The starting design is a 92-residue minibinder that lays its second and third helices against a DUF559 domain-containing protein from the Microgenomates group.

Target sequence: MGTYTFTEQARALYEALVRKGLMASPEHNDGHKRVDIAIIPAKIYIEIDGLQHFTDPKQIEADFSRDHHSDVGHFDTIRIPNIIIKNHLDEVVNAIAEVVAKRIQK

Starting design: DEDEDEEDKKIAKDLIKHFKNLSKLLEKFKLDDEDEIDIAEKKFKSLAKKYGKVFNIVEKKGKIPESIQKRFVKLIKRILEFMSALREARRR

The two are predicted to dock like this:
């Protein structure tokens, strides 16, 4: 089942976001990088699998960043630990939905 | 077993300390001018670095107290709100 795959937790979060009515895109490639989930209208990237990047110092500093991507504009990236998705899925979905709603209304 | 319990307590204390520091950095801020926005972004970079350390501890251990997990959920929301505030301020 592969080294990189859409993890069980990433799938669970993606499906929960869709059930909440959010425009989530799984395994999104923006031409520069691949992210686990993108909510493009709100300009939010979500990363869940942290272990594949934990040895890279740049990766550590990019956990919460306002990245500049020439083609897609500024996206905010948040990384969420697997255990939090596993044990607190609904609360995470609600938090994301609240932020997305405020961003889209503007 | 008892040695592992003491190590887990130390890790939990370190995580609580990091969450407390992160929460203080995320307290209300005013983004009224360019200098304040630049200062807030520098503080956010420091926050992101501290979060990365906590993130690595949480992922590597795979077991942390439920109360710490709940604090992490609240931190995620606060960080998203902070990033939204920075985005709004920079659009001016």
């Amino acid at each position: 089942m592969g080294t990189y795959t859409f993890t069980e937790q990433a799938r669970a979060l993606y499906e929960a976001l869709v059930r909440k009515g959010l425009m989530a895109s799984p395994e999104h490639n923006d031409g520069h990088k691949r992210v686990d989930i993108a909510i493009i209208p709100a300009k939010i990237y979500i990363e869940i699998d942290g272990l594949q990047h934990f040895t890279d110092p740049k990766q550590i500093e990019a956990d919460f960043s306002r990245d500049h991507h020439s083609d897609v504009g500024h996206f905010d990236t948040i990384r969420i630990p697997n255990i939090i998705i596993k044990n607190h899925l609904d609360e995470v979905v609600n938090a994301i939905a609240e932020v997305v709603a405020k961003r889209i209304q503007k | 077993d008892e040695d592992e319990d003491e190590e887990d307590k130390k890790i939990a204390k370190d995580l609580i300390k990091h969450f407390k520091n992160l929460s203080k950095l995320l307290e209300k801020f005013k983004l009224d001018d360019e200098d304040e926005i630049d200062i807030a972004e520098k503080k956010f970079k420091s926050l992101a670095k501290k979060y990365g350390k906590v993130f690595n501890i949480v992922e590597k251990k795979g077991k942390i107290p439920e109360s710490i997990q709940k604090r992490f959920v609240k931190l995620i929301k606060r960080i998203l709100e902070f990033m939204s505030a920075l985005r709004e301020a920079r659009r001016r």

Binder helix 2 covers target Phe64 and Pro81. Helix 3 runs along a hydrophobic surface that includes target Ile78, Ile80, Ile84 and Val99, making polar contacts with target Asp76, His88, Glu98 and Arg103. All structures and binding outcomes here come from computation, not measurement. Each candidate is built on, and compared with, the best design so far, called the template.

## Candidate 1

The binder receives Lys28Asn, and the predicted outcome is improved binding. Neither side chain at this loop position makes a lasting contact with the target, so the contacts do not explain the gain. Asn28 enters the template.

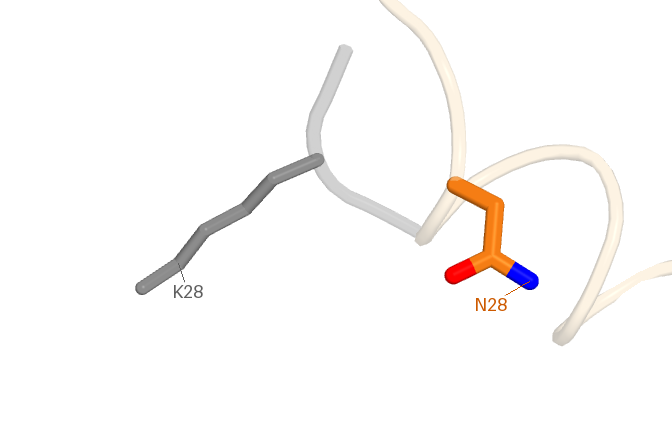
Lys28Asn, with the old binder overlaid on the new pose, the old side chain gray and the new one orange; target residues, otherwise blue, are too distant to draw. Here and below, any dashes link polar atoms that lie close in one sampled model; some don't hold up in repeat predictions, and the text doesn't count them.

## Candidate 2

In the computational screen, Lys77Arg leaves binding about the same. Like lysine, arginine on helix 3 rests against target Ala95 and forms a salt bridge with target Glu98, so either cation appears to serve. Lys77 stays.

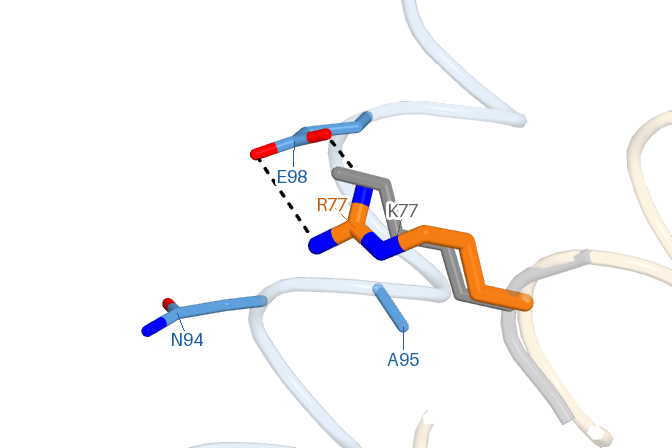
Lys77Arg beside target Asn94, Ala95 and Glu98.

## Candidate 3

According to the structural model, Leu80Val greatly decreases binding. Valine still meets target Ile78 and Val99, but the binder shifts, and its Ile79, Met83 and Arg87 lose packing against target Ile78, Asp76 and Lys43, respectively. The shorter side chain probably forces helix 3 to reseat, and the new contacts this creates do not compensate. Leu80 is retained.

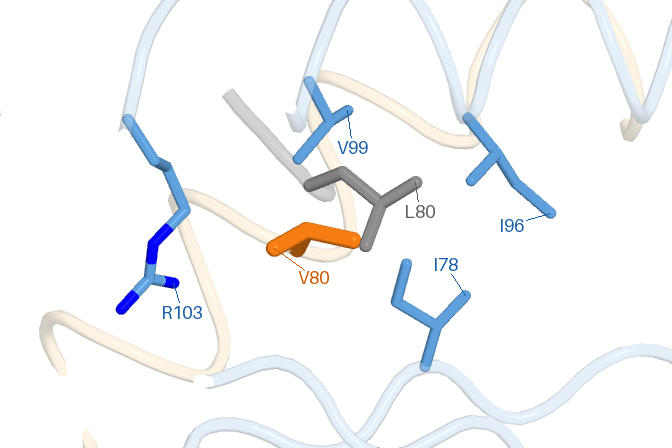
Leu80Val among target Ile78, Ile96, Val99 and Arg103.

## Candidate 4

One would expect the Met83Gln variant to bind about as tightly as the template. This helix 3 position keeps its contact with target Asp76 while trading packing on target Phe64 for a hydrogen bond to the target's Thr77 backbone. The exchange seems roughly even and is not adopted.

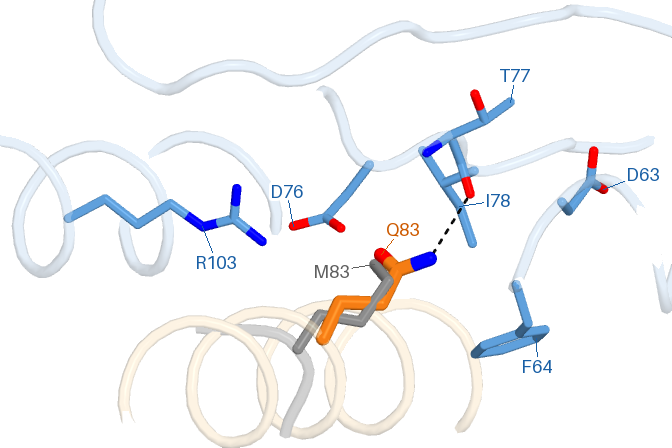
Met83Gln near target Phe64, Asp76 and Thr77.

## Candidate 5

After Lys77Glu, the binder is predicted to bind more loosely. Contact with target Ala95 persists, but the salt bridge to target Glu98 gives way to two neighboring negative charges. Since arginine is tolerated, charge is the likely cause. The template keeps lysine.

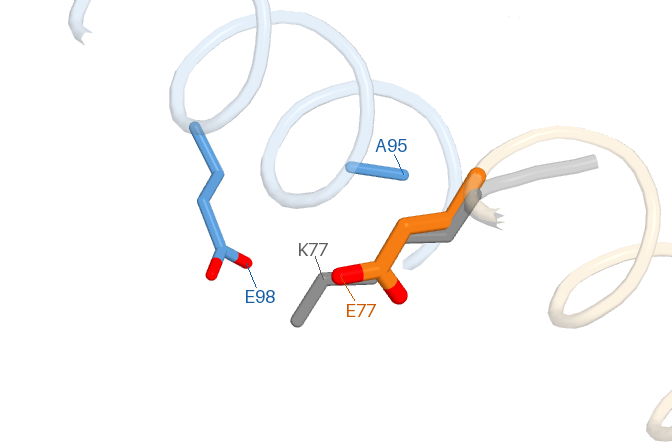
Lys77Glu with target Ala95 and Glu98.

## Candidate 6

Ser84Ala weakens predicted binding. Alanine lacks the hydroxyl that hydrogen-bonds to target Arg103. One turn along helix 3, binder Arg87 also loses its packing on target Lys43 and its hydrogen bond to the target's His74 backbone. Serine may therefore steady this polar cluster, and it is kept.

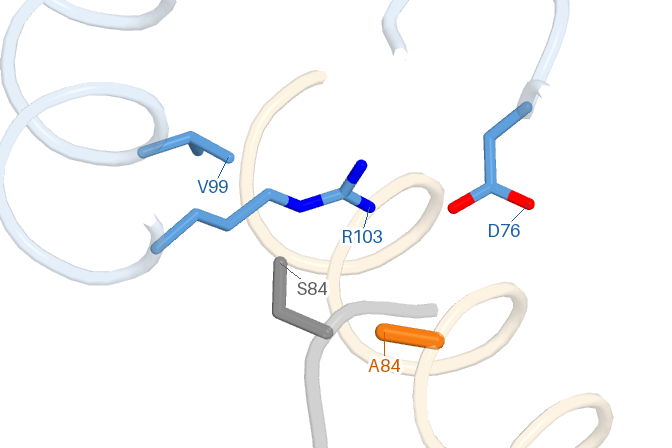
Ser84Ala near target Asp76, Val99 and Arg103.

## Candidate 7

Glu81Leu is introduced, and the computed outcome is essentially no change. An acid close to target Glu98 is replaced by a leucine touching target Val99. Both effects look favorable, so the contacts leave the result unexplained. Glu81 remains on helix 3.

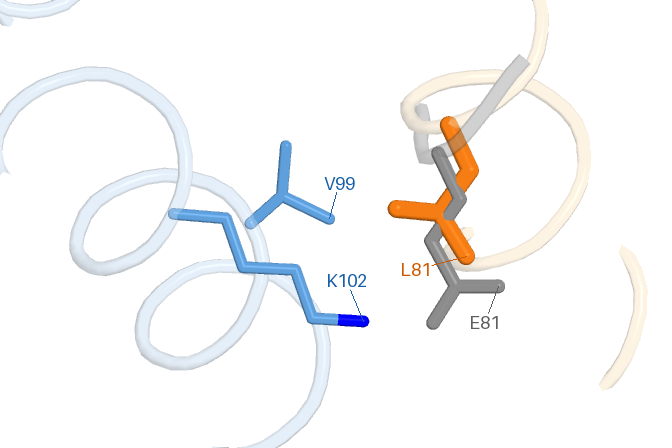
Glu81Leu beside target Val99 and Lys102.

## Candidate 8

Phe55His is predicted to leave binding about unchanged. Histidine on helix 2 preserves the contacts with target Arg79, Ile80 and Pro81 and adds target Asp49. A more polar ring apparently fits as well, but the template keeps phenylalanine.

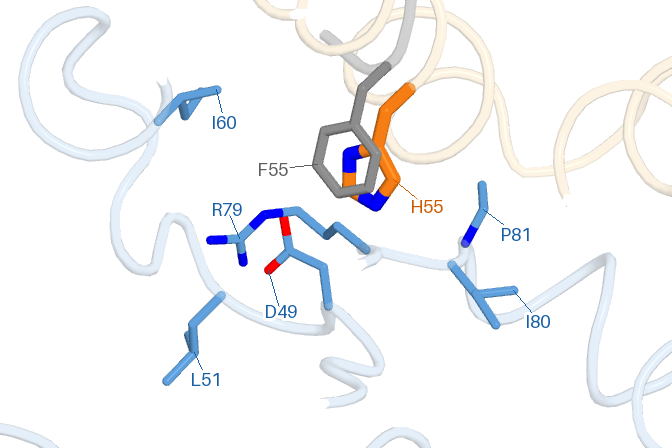
Phe55His with target Asp49, Arg79, Ile80 and Pro81.

## Candidate 9

In the model, Lys63Val leaves binding largely unaffected. The loop lysine has no stable partner on the target, and valine only grazes target Ile83, probably too lightly to matter. The substitution is not kept.

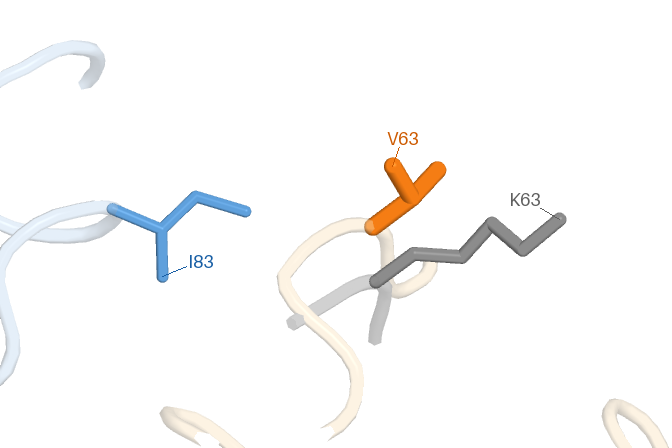
Lys63Val near target Ile83.

## Candidate 10

The Tyr51Arg + Arg91Ile variant is expected to bind more weakly than the template. Tyr51 on helix 2 lies against target Phe64 and hydrogen-bonds to the target's Arg79 backbone, and arginine does neither. Binder position 91 stays free of the target in both forms. Losing the tyrosine is thus the likelier cause, although the substitutions are not separated. Both are discarded.

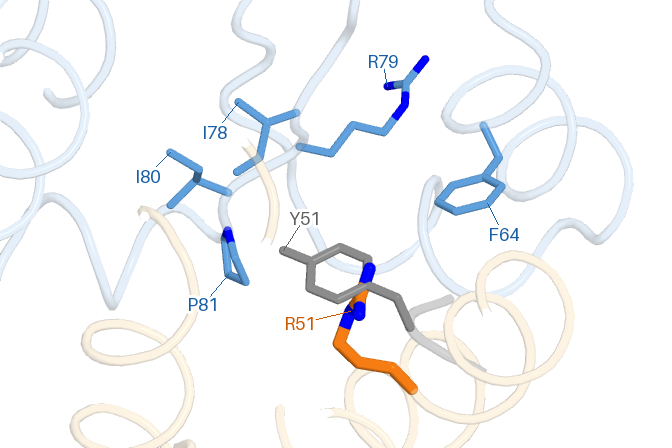
Tyr51Arg near target Phe64, Ile78, Arg79 and Pro81.

## Candidate 11

After Phe72Ala + Arg87Gly, modelled binding is looser. On helix 3, Ala72 still reaches target Ile84 but loses target Pro81. Gly87 gives up the arginine's salt bridge to target Asp76 and its contacts with target Lys43 and His74, and the binder shifts. Either truncation could be responsible, and neither is carried forward.

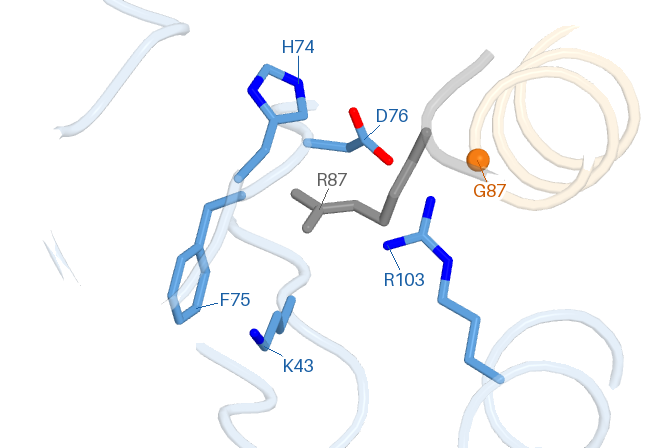
Arg87Gly with target Lys43, His74, Asp76 and Arg103.

## Candidate 12

Gly52Gln + Met83Trp strengthens predicted binding. On helix 2, glycine only brushes target Ile60, whereas glutamine lies against both it and target Phe64. Tryptophan keeps methionine's contacts with target Phe64 and Asp76 and extends to target Thr77 and Ile78, while binder Ile79 loses its packing on the latter. Both larger side chains plausibly fill spare room, though their shares are unresolved. The pair enters the template.

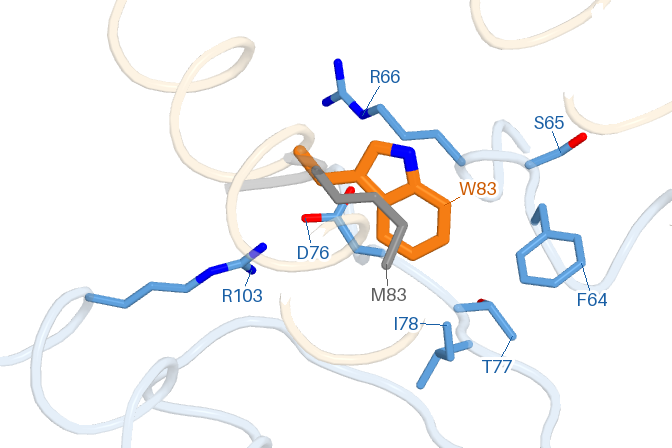
Met83Trp among target Phe64, Asp76, Thr77 and Ile78.

## Candidate 13

The binder receives Ile79Ala, and the predicted outcome is a large decline. This helix 3 isoleucine only skims target Ile78, so its direct contact hardly explains the size of the loss. Binder Phe72 also parts from target Ile80, suggesting that isoleucine supports the surrounding packing. It is retained.

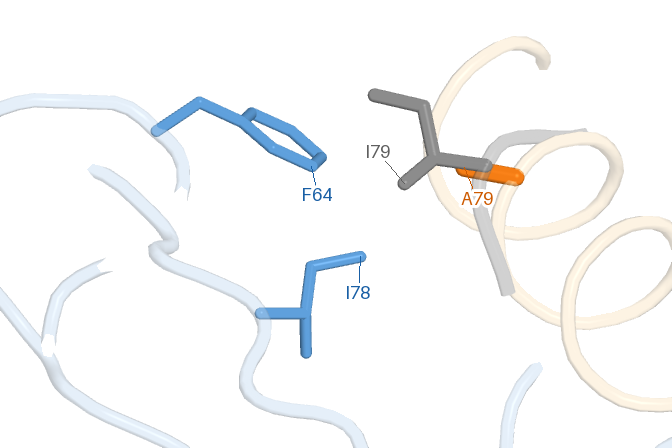
Ile79Ala near target Phe64 and Ile78.

## Candidate 14

In the computational screen, Ser84Thr + Arg91Ser leaves binding much as it was. Threonine preserves the hydrogen bond to target Arg103, consistent with a role for the hydroxyl, although the backbone of binder Leu80 loses its own bond to that arginine. Binder position 91 again has no steady partner. Neither substitution is adopted.

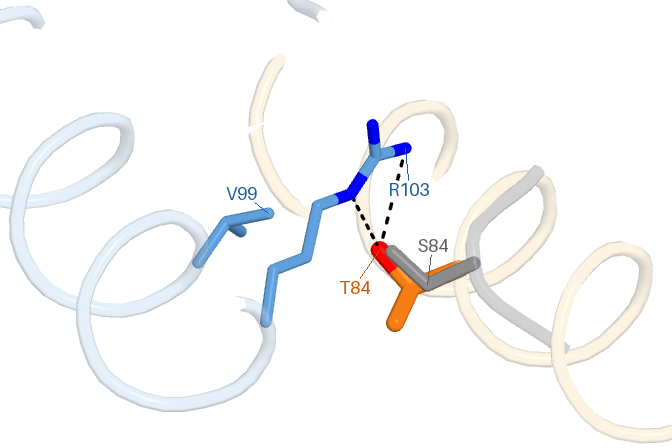
Ser84Thr beside target Val99 and Arg103.

## Candidate 15

According to the structural model, Trp83Gln decreases binding. Glutamine touches target Asp76 and hydrogen-bonds to the target's Thr77 backbone, but packing on target Phe64 and Ile78 disappears and the binder moves. Because glutamine roughly matches methionine in candidate 4, the indole ring probably contributes to the gain in candidate 12. Trp83 stays.

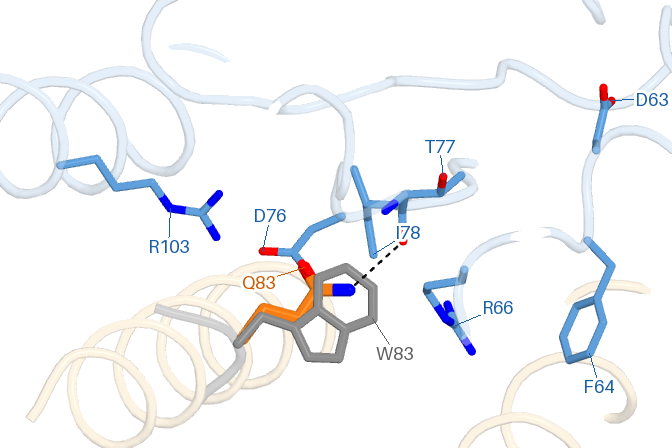
Trp83Gln with target Phe64, Asp76, Thr77 and Ile78.

## Candidate 16

One would expect the Asn56Asp variant to bind about as tightly as the template. Faint contacts from helix 2 to target Phe54 and Ile60 give way to a salt bridge with target Arg79. The cost of desolvating the charges may offset their attraction. Asn56 remains.

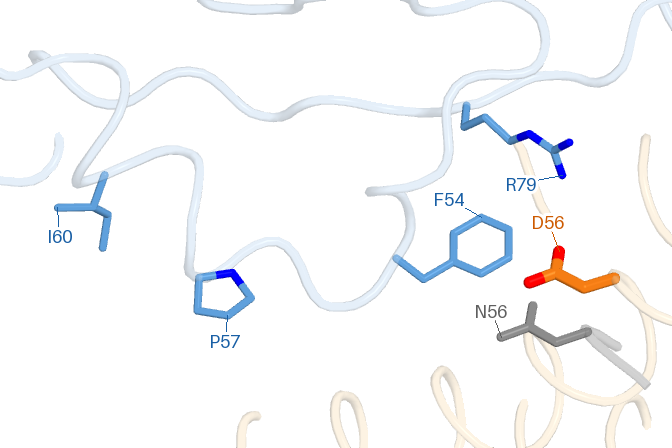
Asn56Asp near target Phe54, Ile60 and Arg79.

## Final design and target preferences

The best design is candidate 12, which carries Lys28Asn + Gly52Gln + Met83Trp. It is predicted to bind far better than the starting design, with a confidently modelled interface.

Final design: DEDEDEEDKKIAKDLIKHFKNLSKLLENFKLDDEDEIDIAEKKFKSLAKKYQKVFNIVEKKGKIPESIQKRFVKLIKRILEFWSALREARRR

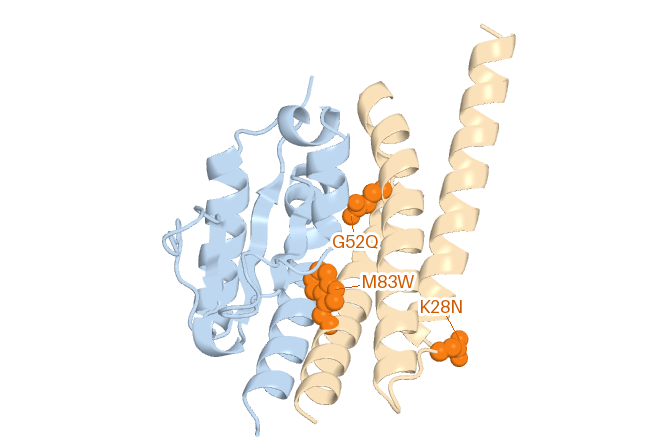
The final complex, with the target pale blue, the binder pale orange and side chains that differ from the start as orange spheres.

The predictions favor ample hydrophobic packing over target Phe64, Ile78 and Val99. On the binder, this means leucine at 80 and tryptophan at 83, apparently supported by isoleucine at 79, with either phenylalanine or histidine at 55 over target Pro81. Binder Tyr51, Gln52, Phe72 and Arg87 are worth keeping, though the evidence comes only from paired substitutions. Binder Asn28 is favored for no evident interfacial reason.

Around this core, the predictions favor a cation at binder position 77 facing target Glu98, and a small hydroxyl side chain at 84 facing target Arg103. Added contacts at binder positions 56, 63 and 81 bring no clear computed benefit. The changes to avoid are shortening the side chains at 79 or 80, replacing the ring at 83 with glutamine, removing the hydroxyl at 84 and placing an acid at 77.